Q: The target is an HTH HARE-type domain-containing protein from Actinomycetota.

Target sequence: MSSRVTMTYLEAAVHVLKAAQRPLTTKEITERAIDTGLLTPLGKTPHATMSAALYKAVQREQGIVKLEMPGEIRARRGSVRWALADT

Starting nanobody, numbered sequentially: QVQLQESGGGLVQAGGSLRLSCAASGRTSILEAMGWFRQAPGKEREFVAAIWQRVSYTNYADSVKGRFTISRDNAKNTVYLQMNSLKPEDTAVYYCAAALSSFTLDGIDYWGQGTQVTVSS

Predicted structure:
Amino acid sequence: MSSRVTMTYLEAAVHVLKAAQRPLTTKEITERAIDTGLLTPLGKTPHATMSAALYKAVQREQGIVKLEMPGEIRARRGSVRWALADT
Amino acid sequence: QVQLQESGGGLVQAGGSLRLSCAASGRTSILEAMGWFRQAPGKEREFVAAIWQRVSYTNYADSVKGRFTISRDNAKNTVYLQMNSLKPEDTAVYYCAAALSSFTLDGIDYWGQGTQVTVSS
Repeated sequence: MSSRVTMTYLEAAVHVLKAAQRPLTTKEITERAIDTGLLTPLGKTPHATMSAALYKAVQREQGIVKLEMPGEIRARRGSVRWALADT
Repeated sequence: QVQLQESGGGLVQAGGSLRLSCAASGRTSILEAMGWFRQAPGKEREFVAAIWQRVSYTNYADSVKGRFTISRDNAKNTVYLQMNSLKPEDTAVYYCAAALSSFTLDGIDYWGQGTQVTVSS
């Protein structure tokens, strides 16, 4: 059983991305963060909050890279995935 | 404020190989990704391959996976596309592309002039 912690959305995203070892969508990051107890969504839209945190992290150069590219899901034009920047 | 110069296109027999180069000049430090699109006559320009500046990640269209390899030489600000096992359906104008953010057809910020690749059977 994982211990309960209070984290910002960005801190939770970093933990999820480290564990995943691959780029993830905002939905995947948010759902994994909730499922593993890193976030407790009280009275908010967690996917929208996560999206805002990730876009802000890119603007502030906080180690998040936005990857938007065509892939196997071509019908979902503009799909965004997030990754941790290499050091 | 970024210019892209492609080279290395040409005529090659099916099963052959070519290496495309794309040299970037100007304010290249702002680029997040570089890569390649291609356009055959009468078709829409389609994604081929991309490489990112700040992550060790490359992506390929399904039709070229296992045959094409994208790489870069940061000292020369140059991206390469090694094309092996070429097929007639690979015939197209290949465009170097660079993006500040989104490496999608709508999100490309800079395009090269294109280089013709023709694969004869």

A: All structures and binding effects here are computed, not measured.

Q: The first step is Y57F+N59D+F103L. In the binder's CDR2, Tyr57 contacts target Pro23, Leu67 and Met69, and Asn59 contacts Met69. In CDR3, Phe103 shares a backbone hydrogen bond with target Glu68. Is the mutant a worse binder?

A: No, it is predicted to bind better and becomes the working design. Phe57 loses target Leu67, and Asp59 grazes Met69 and Pro70. Leu103 rests on target Pro70 and bonds backbone to backbone with Gly71, perhaps seating CDR3 better, though no mutation is isolated.

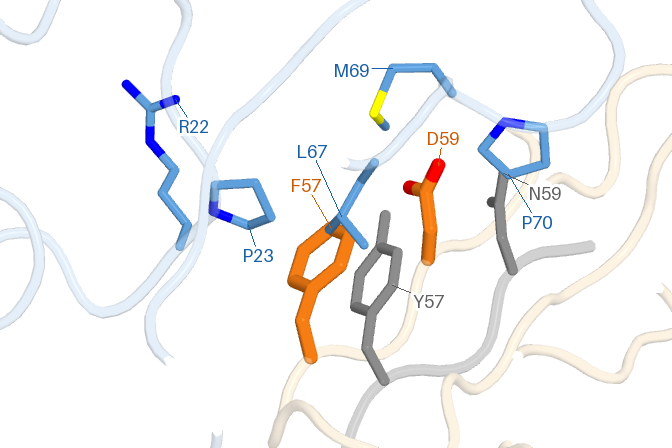
Y57F and N59D near target Pro23, Leu67 and Met69, with old side chains gray, new ones orange and target residues blue. Each close-up shows one of several predicted models, with close polar atoms joined by dashes; a bond that most other predictions lack is treated as absent in the text.

Q: What would you expect from R54K+V55S+L105V? In CDR2, Arg54 contacts target Val65 and the Asp86 backbone, and Val55 contacts Val65 and Ala83. CDR3's Leu105 brushes target Gly71 and Glu72.

A: Expect much weaker binding, with no reliable pose, so the working design stays. Polar serine may suit that nonpolar patch poorly.

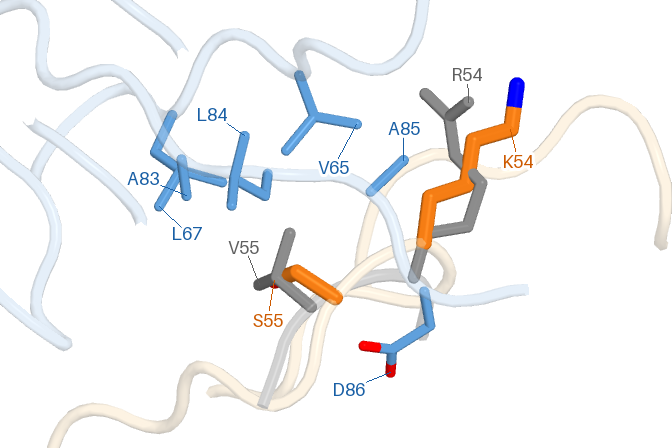
V55S and R54K near target Val65, Ala83 and Asp86.

Q: True or false: R54L+T104I+L105I costs binding. Besides Arg54 and Leu105, it replaces CDR3's Thr104, which lies against target Glu72 and Arg74.

A: True, the predicted loss is large, and the mutations are dropped. Without a dependable pose, the cause is unclear.

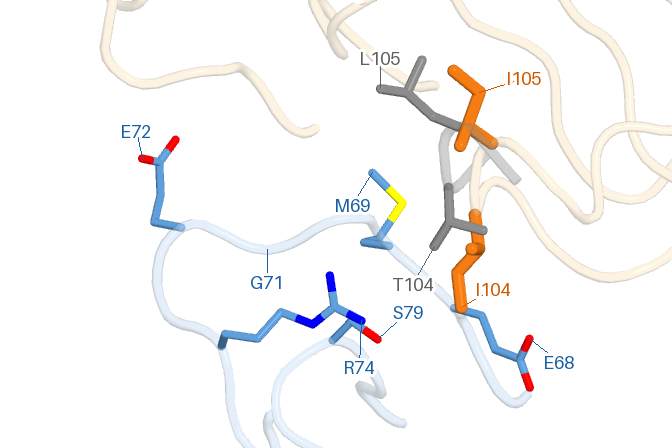
T104I and L105I near target Gly71, Glu72 and Arg74.

Q: Is complex formation favoured by R54T alone, at the contact with target Val65 and Asp86?

A: Disfavoured in the prediction, with no trustworthy pose, so Arg54 stays. Threonine could make the same backbone bond, which suggests that arginine's length or charge matters.

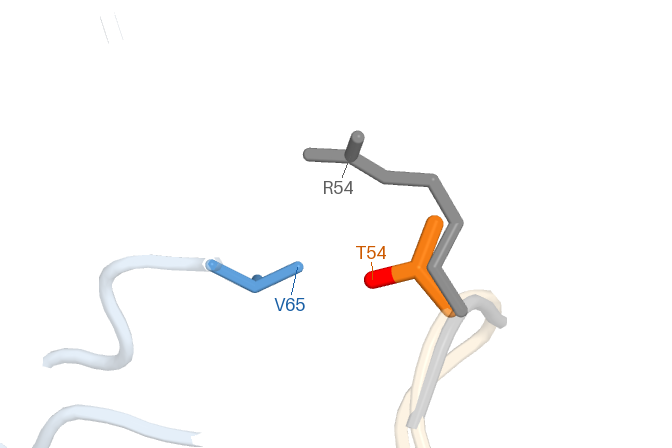
R54T beside target Val65.

Q: What's E32Y+D59N+L103F likely to do? CDR1's Glu32 has no steady contact, Asp59 grazes target Met69 and Pro70, and Leu103 holds Pro70 and Gly71.

A: Likely diminish binding greatly, and it is set aside. No clear pose emerges. Undoing two earlier mutations may be responsible, so Tyr32 cannot be judged.

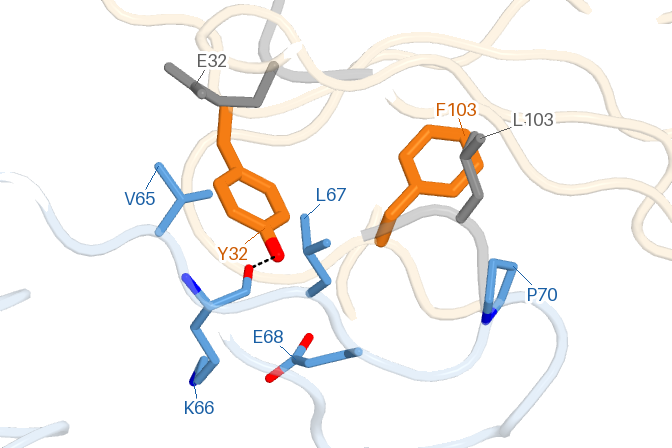
E32Y and L103F near target Val65, Leu67 and Pro70.

Q: Does V55I, over target Val65 and Ala83, make a worse binder?

A: No, predicted binding is about the same, and Val55 stays. Isoleucine also reaches target Leu67, to no evident benefit.

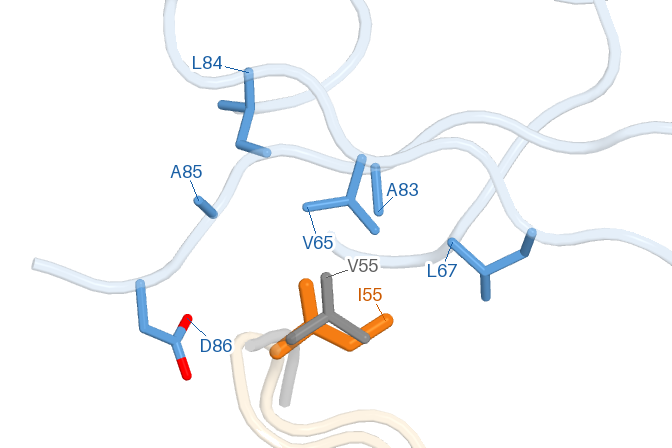
V55I near target Val65, Leu67 and Ala83.

Q: What would you expect from W52Y? CDR2's Trp52 lies against target Leu67 and Pro70.

A: Expect much stronger binding, making this the working design. Tyr52 keeps only target Leu67, but binder Asp59 gains a salt bridge to target Arg81, framework Phe47 meets target Gly71, and Leu105 bonds to the target's Glu72 backbone. The smaller ring probably lets its neighbours settle closer.

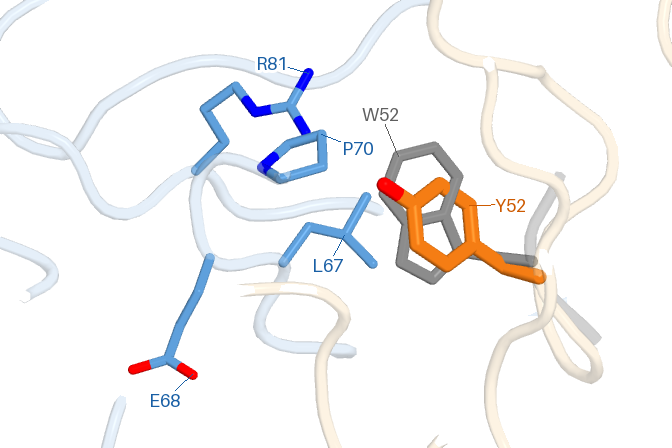
W52Y near target Leu67, Pro70 and Arg81.

Q: True or false: S56T+L103F+L105E costs binding. CDR2's Ser56 hydrogen-bonds to target Asp86, Leu103 holds Pro70 and Gly71, and Leu105 now spans Gly71 to Ile73.

A: True, binding is predicted to fall, and none is kept. Thr56 retains its bond, but Phe103 only skims target Pro70 and Glu105 loses steady contact. An acid may be unwelcome beside target Glu72 and nonpolar Ile73.

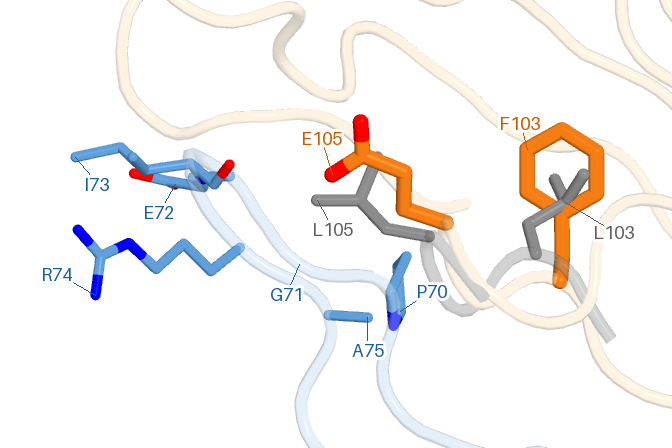
L105E and L103F along target Pro70 to Ile73.

Q: Is complex formation favoured or disfavoured by S56H, at that bond to target Asp86?

A: Neither, by prediction, so Ser56 stays. Histidine only brushes target Asp86, suggesting the bond is dispensable.

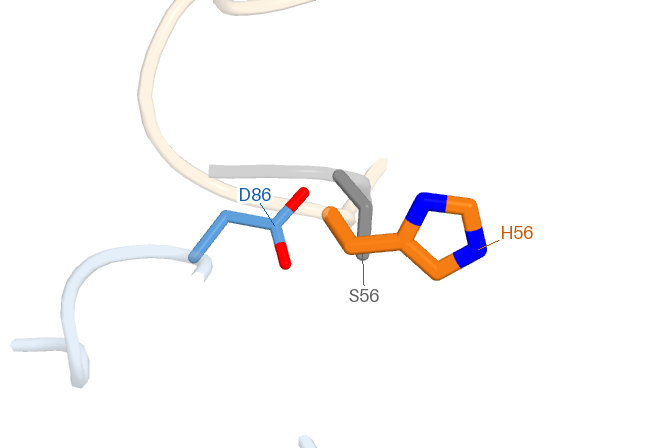
S56H beside target Asp86.

Q: What's L103F+T104S+L105Y likely to do? Thr104 now touches target Glu68, while the flanking leucines cover Pro70 to Ile73.

A: Likely diminish binding, so the working design stands. Both backbone bonds survive and Ser104 shifts to target Arg74. The contacts don't readily explain the loss.

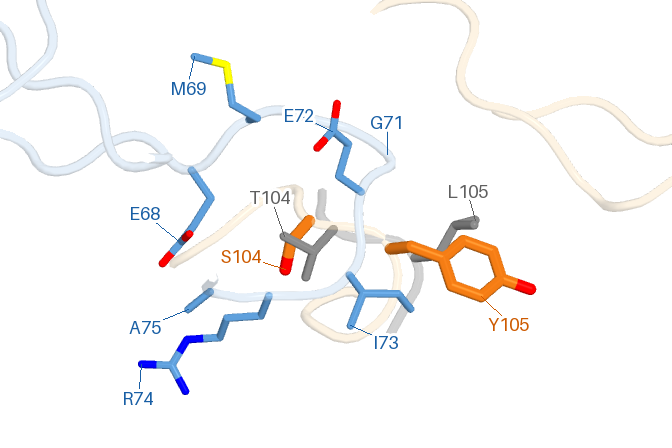
T104S and L105Y near target Glu68, Glu72, Ile73 and Arg74.

Q: Is the binder worse after V55I now that Val55 contacts target Val65 and Leu67?

A: No, modelled binding is again similar, and valine stays. Ile55 adds target Ala83, but either branched nonpolar residue seems sufficient.

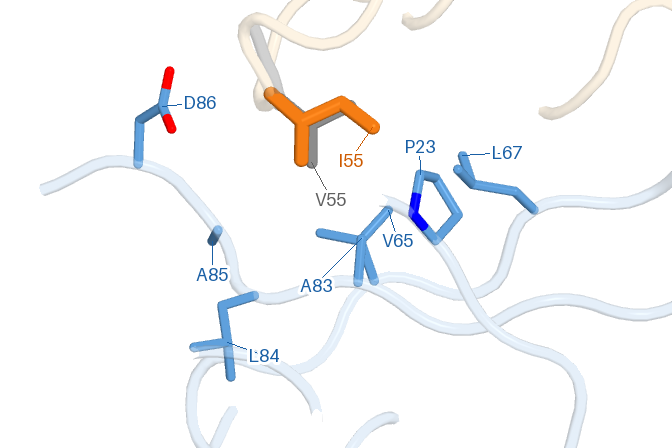
V55I near target Val65, Leu67 and Ala83.

Q: What would you expect from F57L+S102Y+D106N? Phe57 contacts target Arg22 and Pro23. In CDR3, Ser102 hydrogen-bonds to target Glu68, and Asp106 touches Ile73.

A: Expect far weaker binding and no credible pose, so these are discarded. Tyrosine may be too bulky for serine's place, though any of the three could contribute.

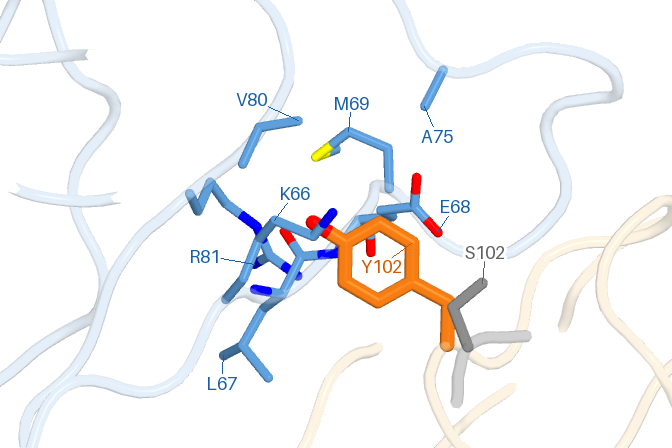
S102Y, laid onto the earlier design's pose, near target Leu67, Glu68 and Met69.

Q: True or false: Y52W+S56T+L105E costs binding. The current residues meet target Leu67, Asp86 and Gly71 to Ile73, respectively.

A: True, much predicted binding is lost, and nothing carries forward. The pose shifts: Trp52 adds target Glu68 and Thr56 bonds to Asp86, but Glu105 disengages and Leu103 loses its backbone bond. Restored bulk at 52 and the acid at 105 are plausible causes.

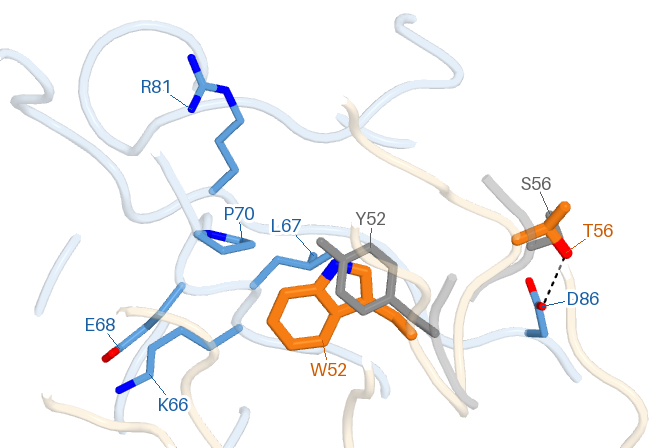
Y52W and S56T near target Leu67, Glu68 and Asp86.

Q: Is complex formation favoured by L103F alone, at target Pro70 and Gly71?

A: The prediction disfavours it, so leucine stays. Phe103 keeps both contacts, but binder Thr104 loses target Glu68, and Leu105 loses Gly71 and its bond to Glu72. The ring seems to unsettle the adjoining loop.

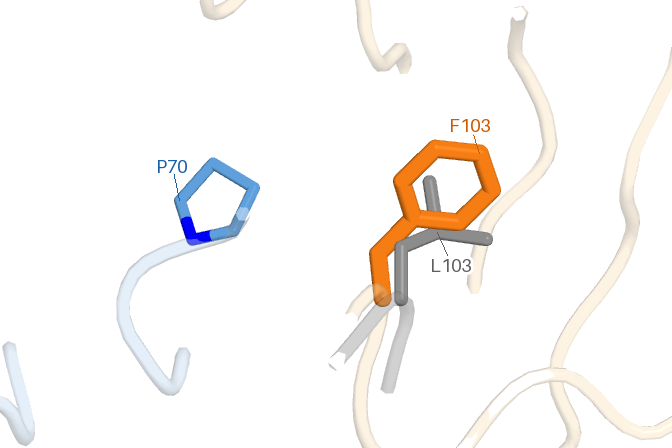
L103F beside target Pro70.

Q: What's I30S+E32F+S56H likely to do? CDR1's Ile30 and Glu32 lack steady contacts, and Ser56 bonds to target Asp86.

A: Likely enhance binding, and this becomes the working design. Phe32 covers target Val65 and Leu67, and binder Asp106 gains a backbone bond to target Ile73. Ser30 makes no steady contact, and His56 grazes target Asp86. The new nonpolar packing is a plausible reason, though E32F is not isolated.

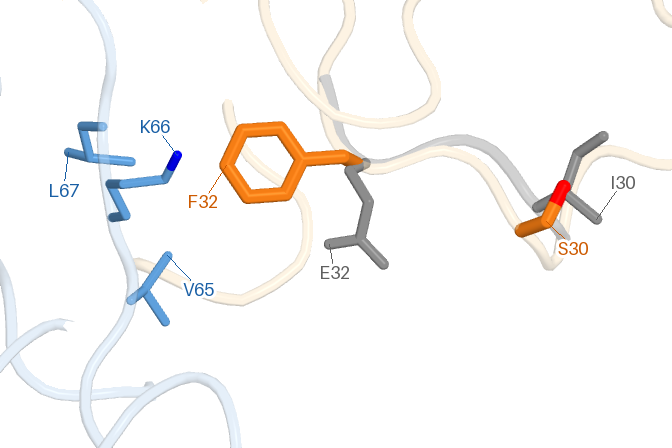
E32F and I30S, with target Val65, Lys66 and Leu67.

Q: Does F57L, against target Pro23, make a worse binder?

A: Yes, it is predicted to bind worse, so Phe57 stays. Leucine keeps target Pro23 and adds Leu67, but a flat ring may fit proline better.

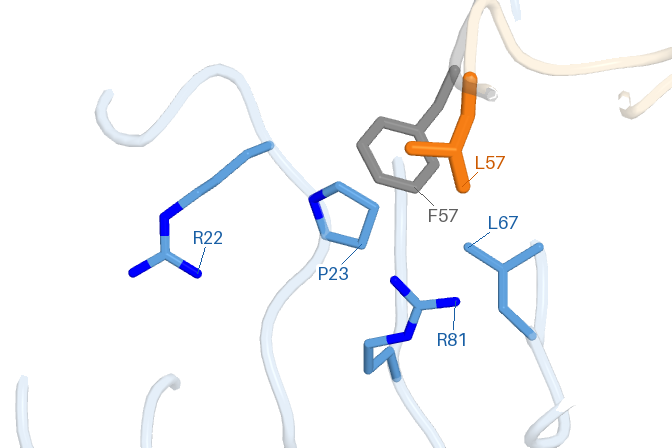
F57L near target Pro23 and Leu67.

Q: What would you expect from F32S+D59N+L103F? Phe32 covers target Val65 and Leu67, Asp59 pairs with Arg81, and Leu103 holds Pro70 and Gly71.

A: Expect far weaker binding, without a reliable pose, so all are dropped. Losing a ring and a charge probably compounds the cost of L103F.

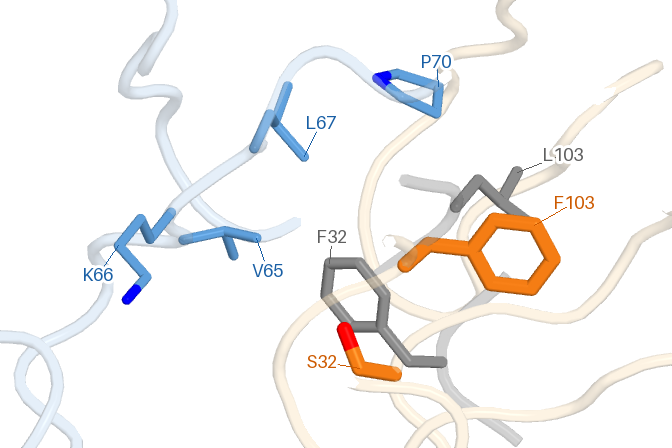
L103F and F32S near target Val65, Leu67 and Pro70.

Q: True or false: R54K alone costs binding, given Arg54's contacts with target Val65 and Asp86.

A: False, predicted binding is retained, though Arg54 stays. Lysine loses target Val65 but keeps the backbone bond, so either long, positive side chain seems adequate.

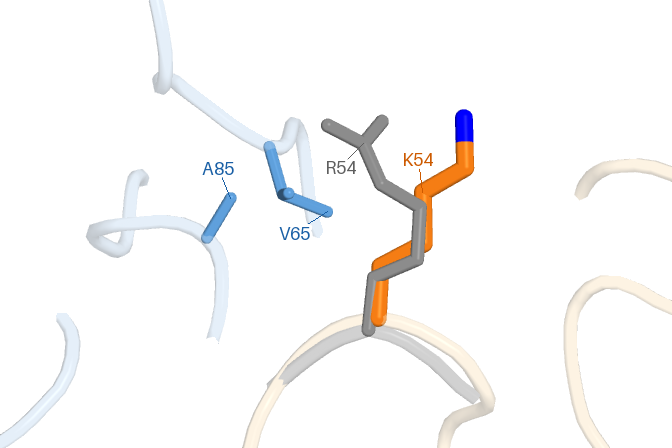
R54K near target Val65 and Ala85.

Q: Which design is best overall?

A: The one carrying I30S+E32F+W52Y+S56H+Y57F+N59D+F103L, predicted to bind far better than the start.

Final sequence: QVQLQESGGGLVQAGGSLRLSCAASGRTSSLFAMGWFRQAPGKEREFVAAIYQRVHFTDYADSVKGRFTISRDNAKNTVYLQMNSLKPEDTAVYYCAAALSSLTLDGIDYWGQGTQVTVSS

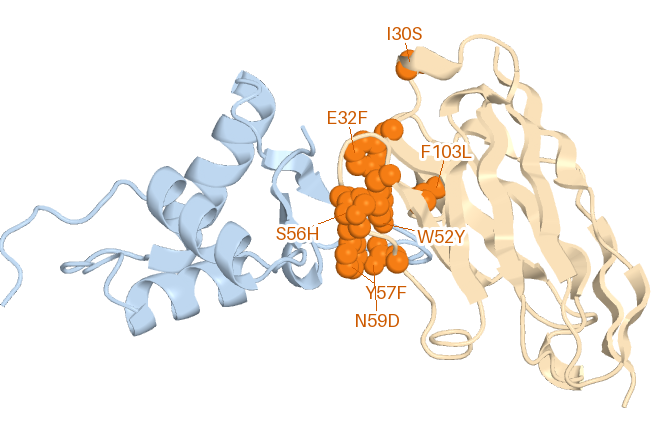
The final complex, with the target pale blue, the binder pale orange and side chains that differ from the start as orange spheres.

Q: What does this target want from a binder?

A: The predictions favour nonpolar cover for target Val65 and Leu67, supplied by binder Phe32, Tyr52 and valine or isoleucine at 55. They also favour Phe57 on target Pro23, arginine or lysine at 54, and Asp59 opposite target Arg81.

In CDR3, the favoured arrangement has Ser102 bonding to target Glu68, while Leu103, Leu105 and Asp106 pair their backbones with target Gly71, Glu72 and Ile73.

The predictions argue against tryptophan at 52, threonine at 54, leucine at 57 and phenylalanine at 103. Glutamate at 105 also looks unsuitable, although it appears only alongside other mutations.